# Interface mutations in a minibinder against a RESA N-terminal domain-containing protein

The target is a Plasmodium RESA N-terminal domain-containing protein from Thermoprotei.

Target sequence: MSNTGDCLDHYIKAVDEGGSHVDSEPEKTLETLYKVFEEIIKILAYHHNVEDVMSRVEFFGEWSIEDLTNTINQLSEVYGEEIILLWDDILAFYTLNEKDPSKIKEMLDLFKIFLIKISSEICREK

Starting binder sequence: VIFFKDYRKIRKEGRNPFKKALFLLFELKQKEKDDPEAKEIYEALQKIVKEELEEKIEEVEEKKQ

Computed backbone of the complex, before any changes:
Amino acid sequence: MSNTGDCLDHYIKAVDEGGSHVDSEPEKTLETLYKVFEEIIKILAYHHNVEDVMSRVEFFGEWSIEDLTNTINQLSEVYGEEIILLWDDILAFYTLNEKDPSKIKEMLDLFKIFLIKISSEICREK
Amino acid sequence: VIFFKDYRKIRKEGRNPFKKALFLLFELKQKEKDDPEAKEIYEALQKIVKEELEEKIEEVEEKKQ
């Protein structure tokens, strides 16, 4: 898929690549999904100016899981509960080491749909 | 399938006691590769959390009948 305004294309391709090894290396797929989501949360925090979390992160030099979660809670005012549910799913699959390729693929597909949606929204906004 | 959907329902209807456990699992997971003691704790806690989640899902499914 090619389009001029797709500023998240790199992340969407990474999710697809992770999906290609879900049968043989599900743990690696889950790590990829978590890392992509973490980066997306940071991008959205800057785009929507989530000042309290960003100020704390600037002071400490790193993002904690609580920082990411607080950001997601604030972003839900823009994106609805969907972003919270996706984060909860990815966190649970990653930390509980889910191994069922069908479950992981289902979650991956939902996450990719979300990424495409937000890419079309934030990459065109001024 | 059931884990994912019923976990979301449990979270929506009240406090999410599993979220703090998931945060602890996340911290331990970051250390497991370099710290054998952290790995043992991570695996033990992960098993407990999975069992608790499975029990909660079964309770929710039984009430739907």

All structures and binding effects described here are computed, not measured.

## Binder helices 2 and 3 near target Y94 and L96

The first round introduces Q30N into helix 2 of the binder and is predicted to weaken binding. Q30 only grazes target Y94, and the shorter asparagine holds no lasting contact. Reduced reach may matter, although so faint a contact is a thin explanation. The starting design remains the template, the best design so far on which each round builds.

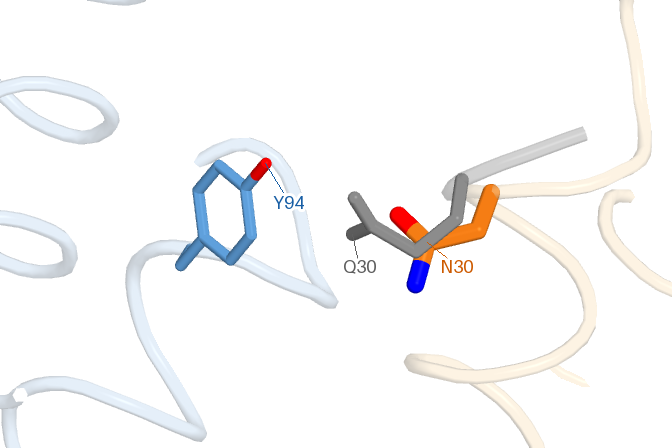
Q30N near target Y94, with the old side chain in gray, the new one in orange and target residues in blue. Each close-up shows one of several predicted models, with close polar atoms joined by dashes; some don't hold up in repeat predictions, and the text doesn't count them.

Q46R and V49I, both in helix 3, are together predicted to be tolerated, with no gain. Both positions still rest against target L96, and the hydrogen bond from position 46 moves from the backbone of target T95 to that of L96. Binder K50 loses its own bond to that backbone, and binder F26 loses contact with target L91. Neither mutation is kept.

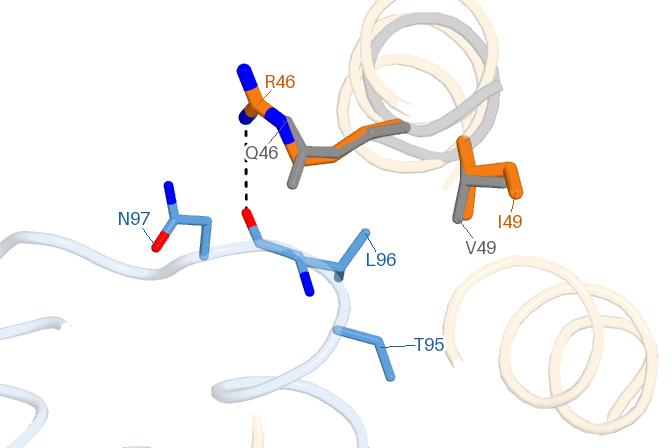
Q46R and V49I beside target T95, L96 and N97.

A variant combining K29Y and E32K in helix 2 underperforms in silico and is set aside. In the template, K29 lies against target Y94, while E32 has no persistent partner on the target. The variant cannot be placed reliably, so its contacts are unknown, and the loss cannot be assigned to either mutation.

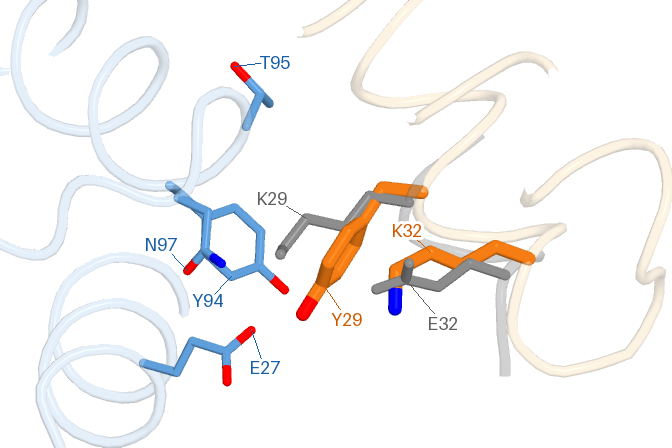
K29Y and E32K with target E27, Y94, T95 and N97.

The next round pairs K19R with F26M and is predicted to be damaging. Both sites are in helix 2: K19 forms a salt bridge with target D88, and F26 sits in a largely hydrophobic patch made of target Y34, I65, L91, Y94 and T95. Disturbing either could be costly, but the modelled complex is too uncertain to show what changes. The template stands.

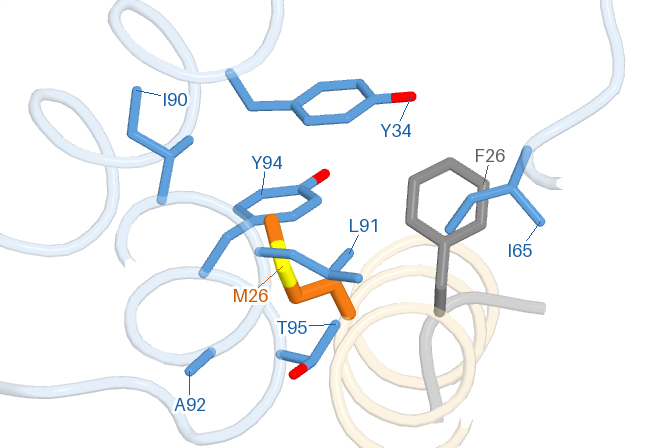
F26M, laid onto the earlier design's pose, among target Y34, I65, L91, Y94 and T95.

On its own, K29E is predicted to weaken binding severely and is discarded. Glutamate shortens the side chain that lay along target Y94 and reverses its charge. Repulsion from this acidic target is a plausible cause, though no dependable binding geometry emerges to support the inference.

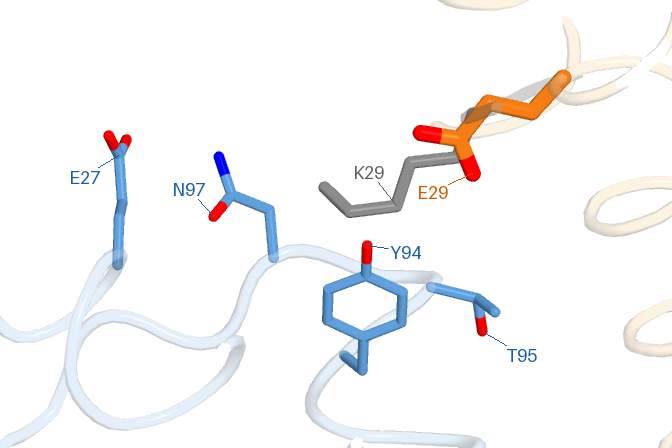
K29E with target E27, Y94, T95 and N97.

## The acidic surface and the hydrophobic patch

In helix 1, R8V leaves predicted binding about the same. Arginine contacts target L85 and forms a salt bridge with target D89; valine keeps only the L85 contact, while binder F4 gains one with target A92. The salt bridge thus appears dispensable in this setting. The template retains R8.

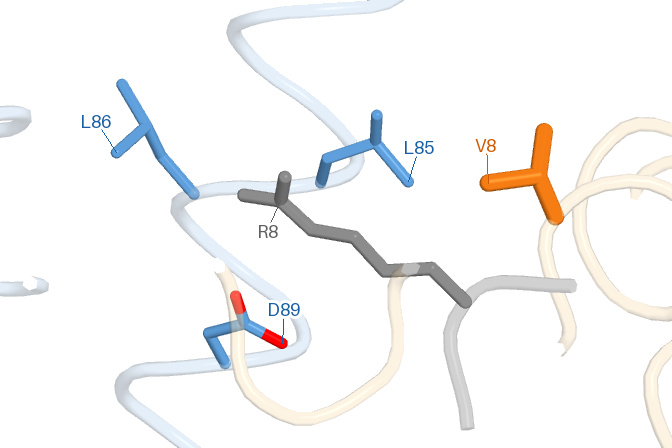
R8V beside target L85, L86 and D89.

F26L, in helix 2, outperforms the template in silico. Leucine meets the same target residues as phenylalanine (Y34, I65, L91, Y94 and T95), and binder F23 now reaches target W87. A smaller, branched side chain may let the helix settle more closely while still covering the patch. The mutation is carried forward.

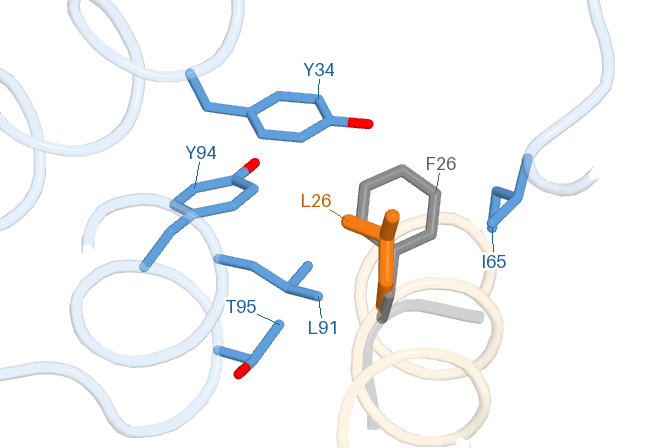
F26L among target Y34, I65, L91, Y94 and T95.

Introducing K19W in helix 2 with K50V in helix 3 is predicted to weaken binding. Tryptophan still touches target D88 but cannot replace the salt bridge. Similarly, valine stays against target L96 but gives up the hydrogen bond to its backbone. Either lost polar interaction could account for the result, and both lysines stay.

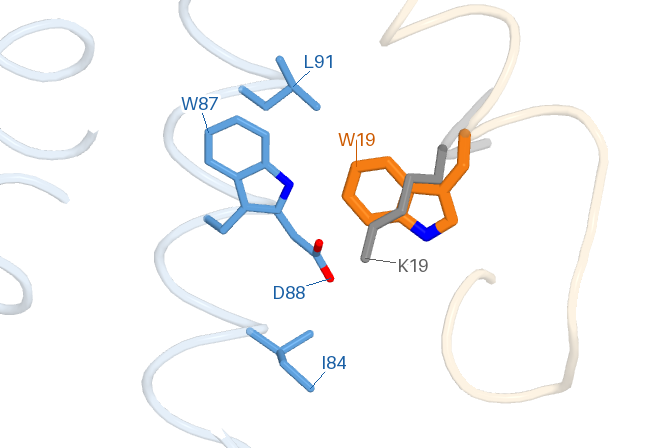
K19W near target I84, W87, D88 and L91.

Y42F, in helix 3, is predicted to be neutral. Removing the hydroxyl eliminates a hydrogen bond to the backbone of target T95, leaving the ring in marginal contact with that residue. Elsewhere, binder R8 gains packing against target D89. The hydrogen bond seems to contribute little overall, and the template is unchanged.

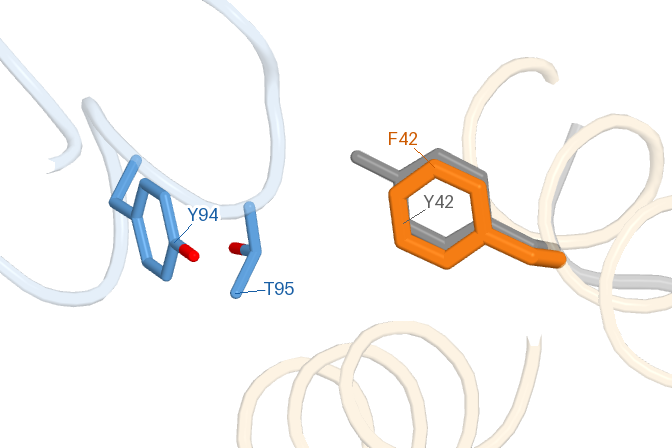
Y42F beside target Y94 and T95.

Together, L22S and E27L in helix 2 are predicted to be damaging and are dropped. L22 nestles against target L91, A92 and L96, whereas serine merely brushes A92 and T95; position 27 contacts target I65 either way. Binder F23 loses target W87 and L91, binder R11 trades its salt bridge with target D88 for packing nearby, and binder K12 pairs with target E81. Lost hydrophobic cover at position 22 is a reasonable explanation, but this round does not isolate it.

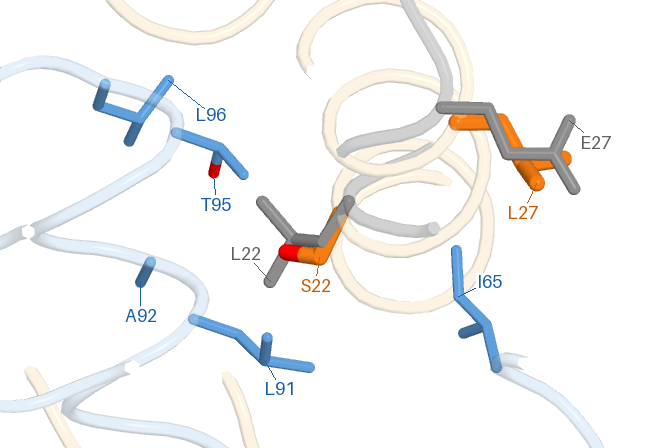
L22S and E27L with target I65, L91, A92, T95 and L96.

Combining F23L in helix 2 with Y42F in helix 3 is predicted to strengthen binding, and both enter the template. L23 keeps the contacts with target W87 and L91 but gives up I65 and T69. F42 again lacks the bond to target T95, while binder Y7 gains a hydrogen bond to the backbone of target D88. Because Y42F alone is neutral on the same template, the gain probably depends on F23L, perhaps because leucine fits more easily than an aromatic ring.

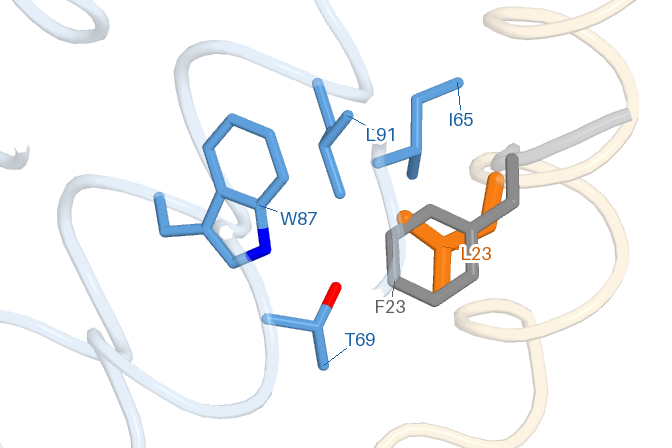
F23L among target I65, T69, W87 and L91.

## In and around the hydrophobic patch

With V1I at the N terminus and Q46E in helix 3, the binder underperforms in silico. V1 skims target E98 and K103, and isoleucine skims only K103. E46 remains against target L96 but loses the hydrogen bond to the T95 backbone, consistent with glutamate lacking the amide donor of glutamine. Binder L26 gains contact with target W87, and binder Q30 bonds to target Y34. The two mutations' effects cannot be separated, and neither is retained.

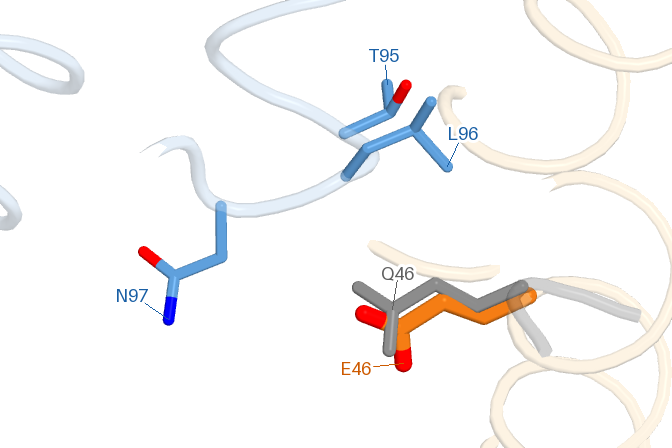
Q46E beside target T95, L96 and N97.

The helix 2 pair L26M and K29R is predicted to weaken binding. Methionine touches the same target patch as leucine, and arginine keeps the contact with target Y94 while adding a hydrogen bond to its backbone. These contacts do not explain the decline. L26 and K29 remain in the template.

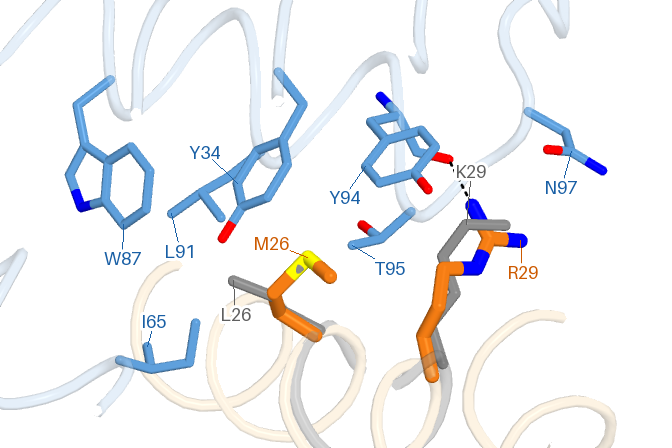
L26M and K29R with target Y34, I65, W87, L91, Y94 and T95.

Binder mutation E27S is predicted to be tolerated, without benefit. Glutamate and serine alike make only glancing contact with target I65, which suggests that this helix 2 position is peripheral. The serine is not adopted.

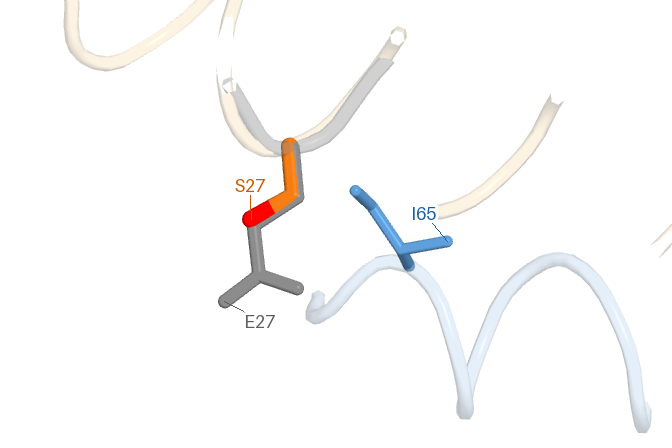
Binder E27S next to target I65.

A round with K19R in helix 2 and F42I in helix 3 is predicted to be damaging. Arginine preserves the salt bridge with target D88 but not the lysine's packing against D88 and L91, and isoleucine loses the faint contact with target T95. Binder N16 gains a hydrogen bond to target D88, and binder K29 reaches target T95. Poorer packing at either mutated site may outweigh these additions, and the template stays as it is.

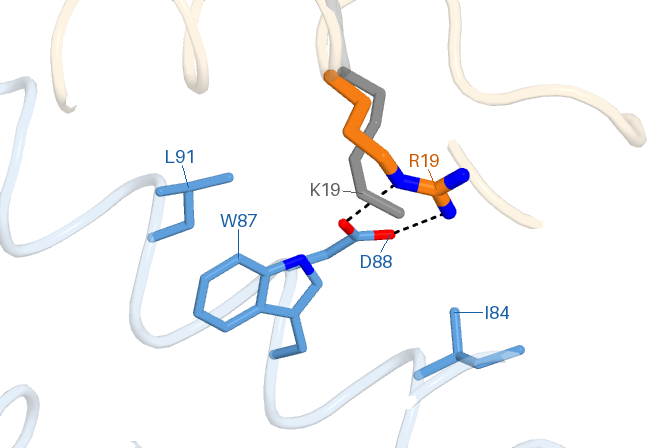
K19R near target I84, W87, D88 and L91.

Q30L, in helix 2, performs on a par with the template in silico and is not carried forward. Glutamine here rests against target I65; leucine lightly touches target Y34 and I65, while binder L26 gains target W87. An amide therefore seems unnecessary at position 30.

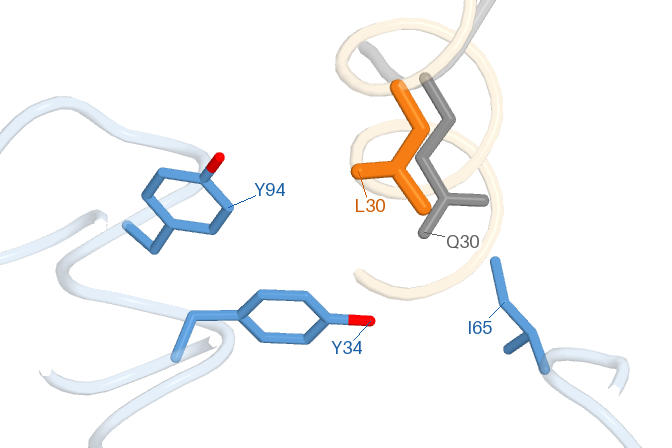
Q30L with target Y34, I65 and Y94.

## The binder's N terminus and helix 1

Binding is predicted to change little with F4A in helix 1. The phenylalanine contacts target D89, F93, E106, M107 and L110, of which alanine retains only F93. Despite its broad footprint, the ring apparently brings little net benefit. The template keeps F4.

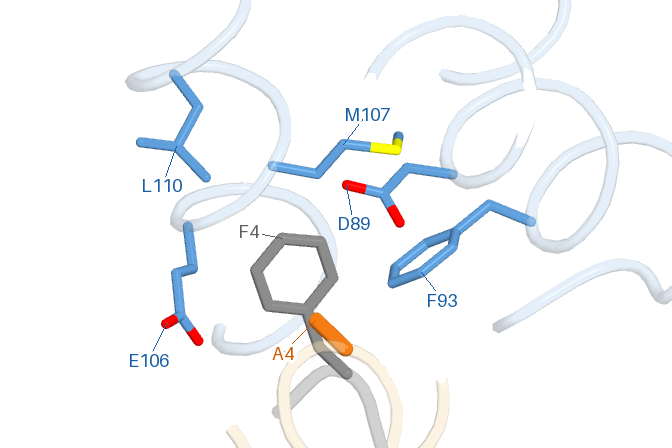
F4A among target D89, F93, E106, M107 and L110.

V1S, in the N-terminal loop, is predicted to be advantageous and joins the template. Valine only grazes target E98 and K103, and serine has no stable partner. Binder F4 also draws away from target D89, E106 and M107. A polar residue may suit an exposed chain end, but the contacts themselves do not account for the gain.

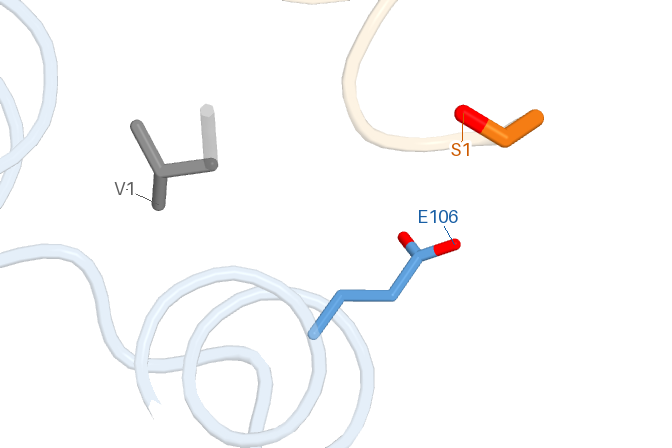
V1S near target E106, with the old binder laid onto the new pose.

F4E and G14A, both in helix 1, are predicted to strengthen binding and are adopted. F4 has no sustained contact in this template, and E4 lies near the like-charged target E106; A14 loses the glycine's slight contact with target E81. Neither local change explains the gain, but the pose shifts. Binder R8 gains a salt bridge with target E82 and packing against target L110, and binder K9 pairs with target E81. Meanwhile, binder Y7 leaves target A92, and binder R11 leaves target D88. Alanine may stabilize the helix, and the shift may match charges better, but neither mutation can be credited alone.

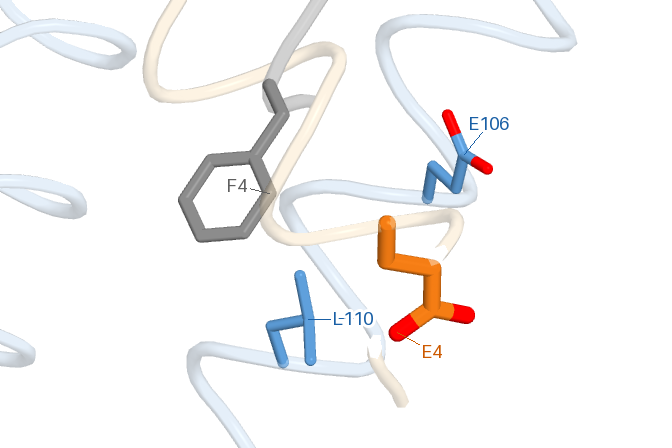
F4E near target E106 and L110, with the old binder laid onto the new pose.

## The whole interface

The best design carries V1S, F4E, G14A, F23L, F26L and Y42F. It outperforms the starting binder in silico by a wide margin, and its interface is predicted with confidence.

Final binder sequence: SIFEKDYRKIRKEARNPFKKALLLLLELKQKEKDDPEAKEIFEALQKIVKEELEEKIEEVEEKKQ

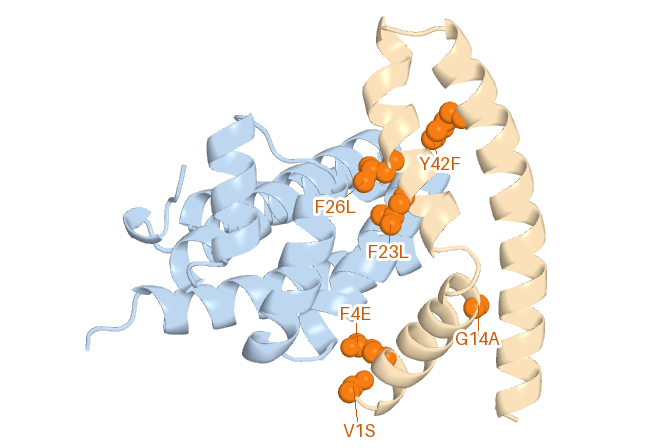
The final complex, with the target in pale blue, the binder in pale orange and side chains that differ from the start as orange spheres.

The predictions favor a leucine-rich face on binder helix 2, where L22, L23, L25 and L26 cover the target surface around Y34, I65 and L91 to L96. Leucine is preferred to phenylalanine at position 26, and probably at 23. Beside this core, binder K29 lies against target Y94, while binder Q46, V49 and K50 gather around target L96, with Q46 bonding to the backbone of target T95.

Facing target E81, E82, D88 and D89, the favored design presents basic side chains: R8, K9, R11, R15 and K19. Not every salt bridge need be essential, as R8V suggests. An aromatic ring at binder position 4, glutamate at 27 and a hydroxyl at 42 each appear dispensable, and serine is preferred to valine at position 1.

The predictions argue most strongly against glutamate at binder position 29, and also against asparagine at 30. More tentatively, since the evidence comes from paired mutations, they disfavor replacing K19 or placing serine at 22, methionine at 26 or glutamate at 46. Overall, they favor a compact aliphatic core flanked by positive charge toward the target's acidic surface.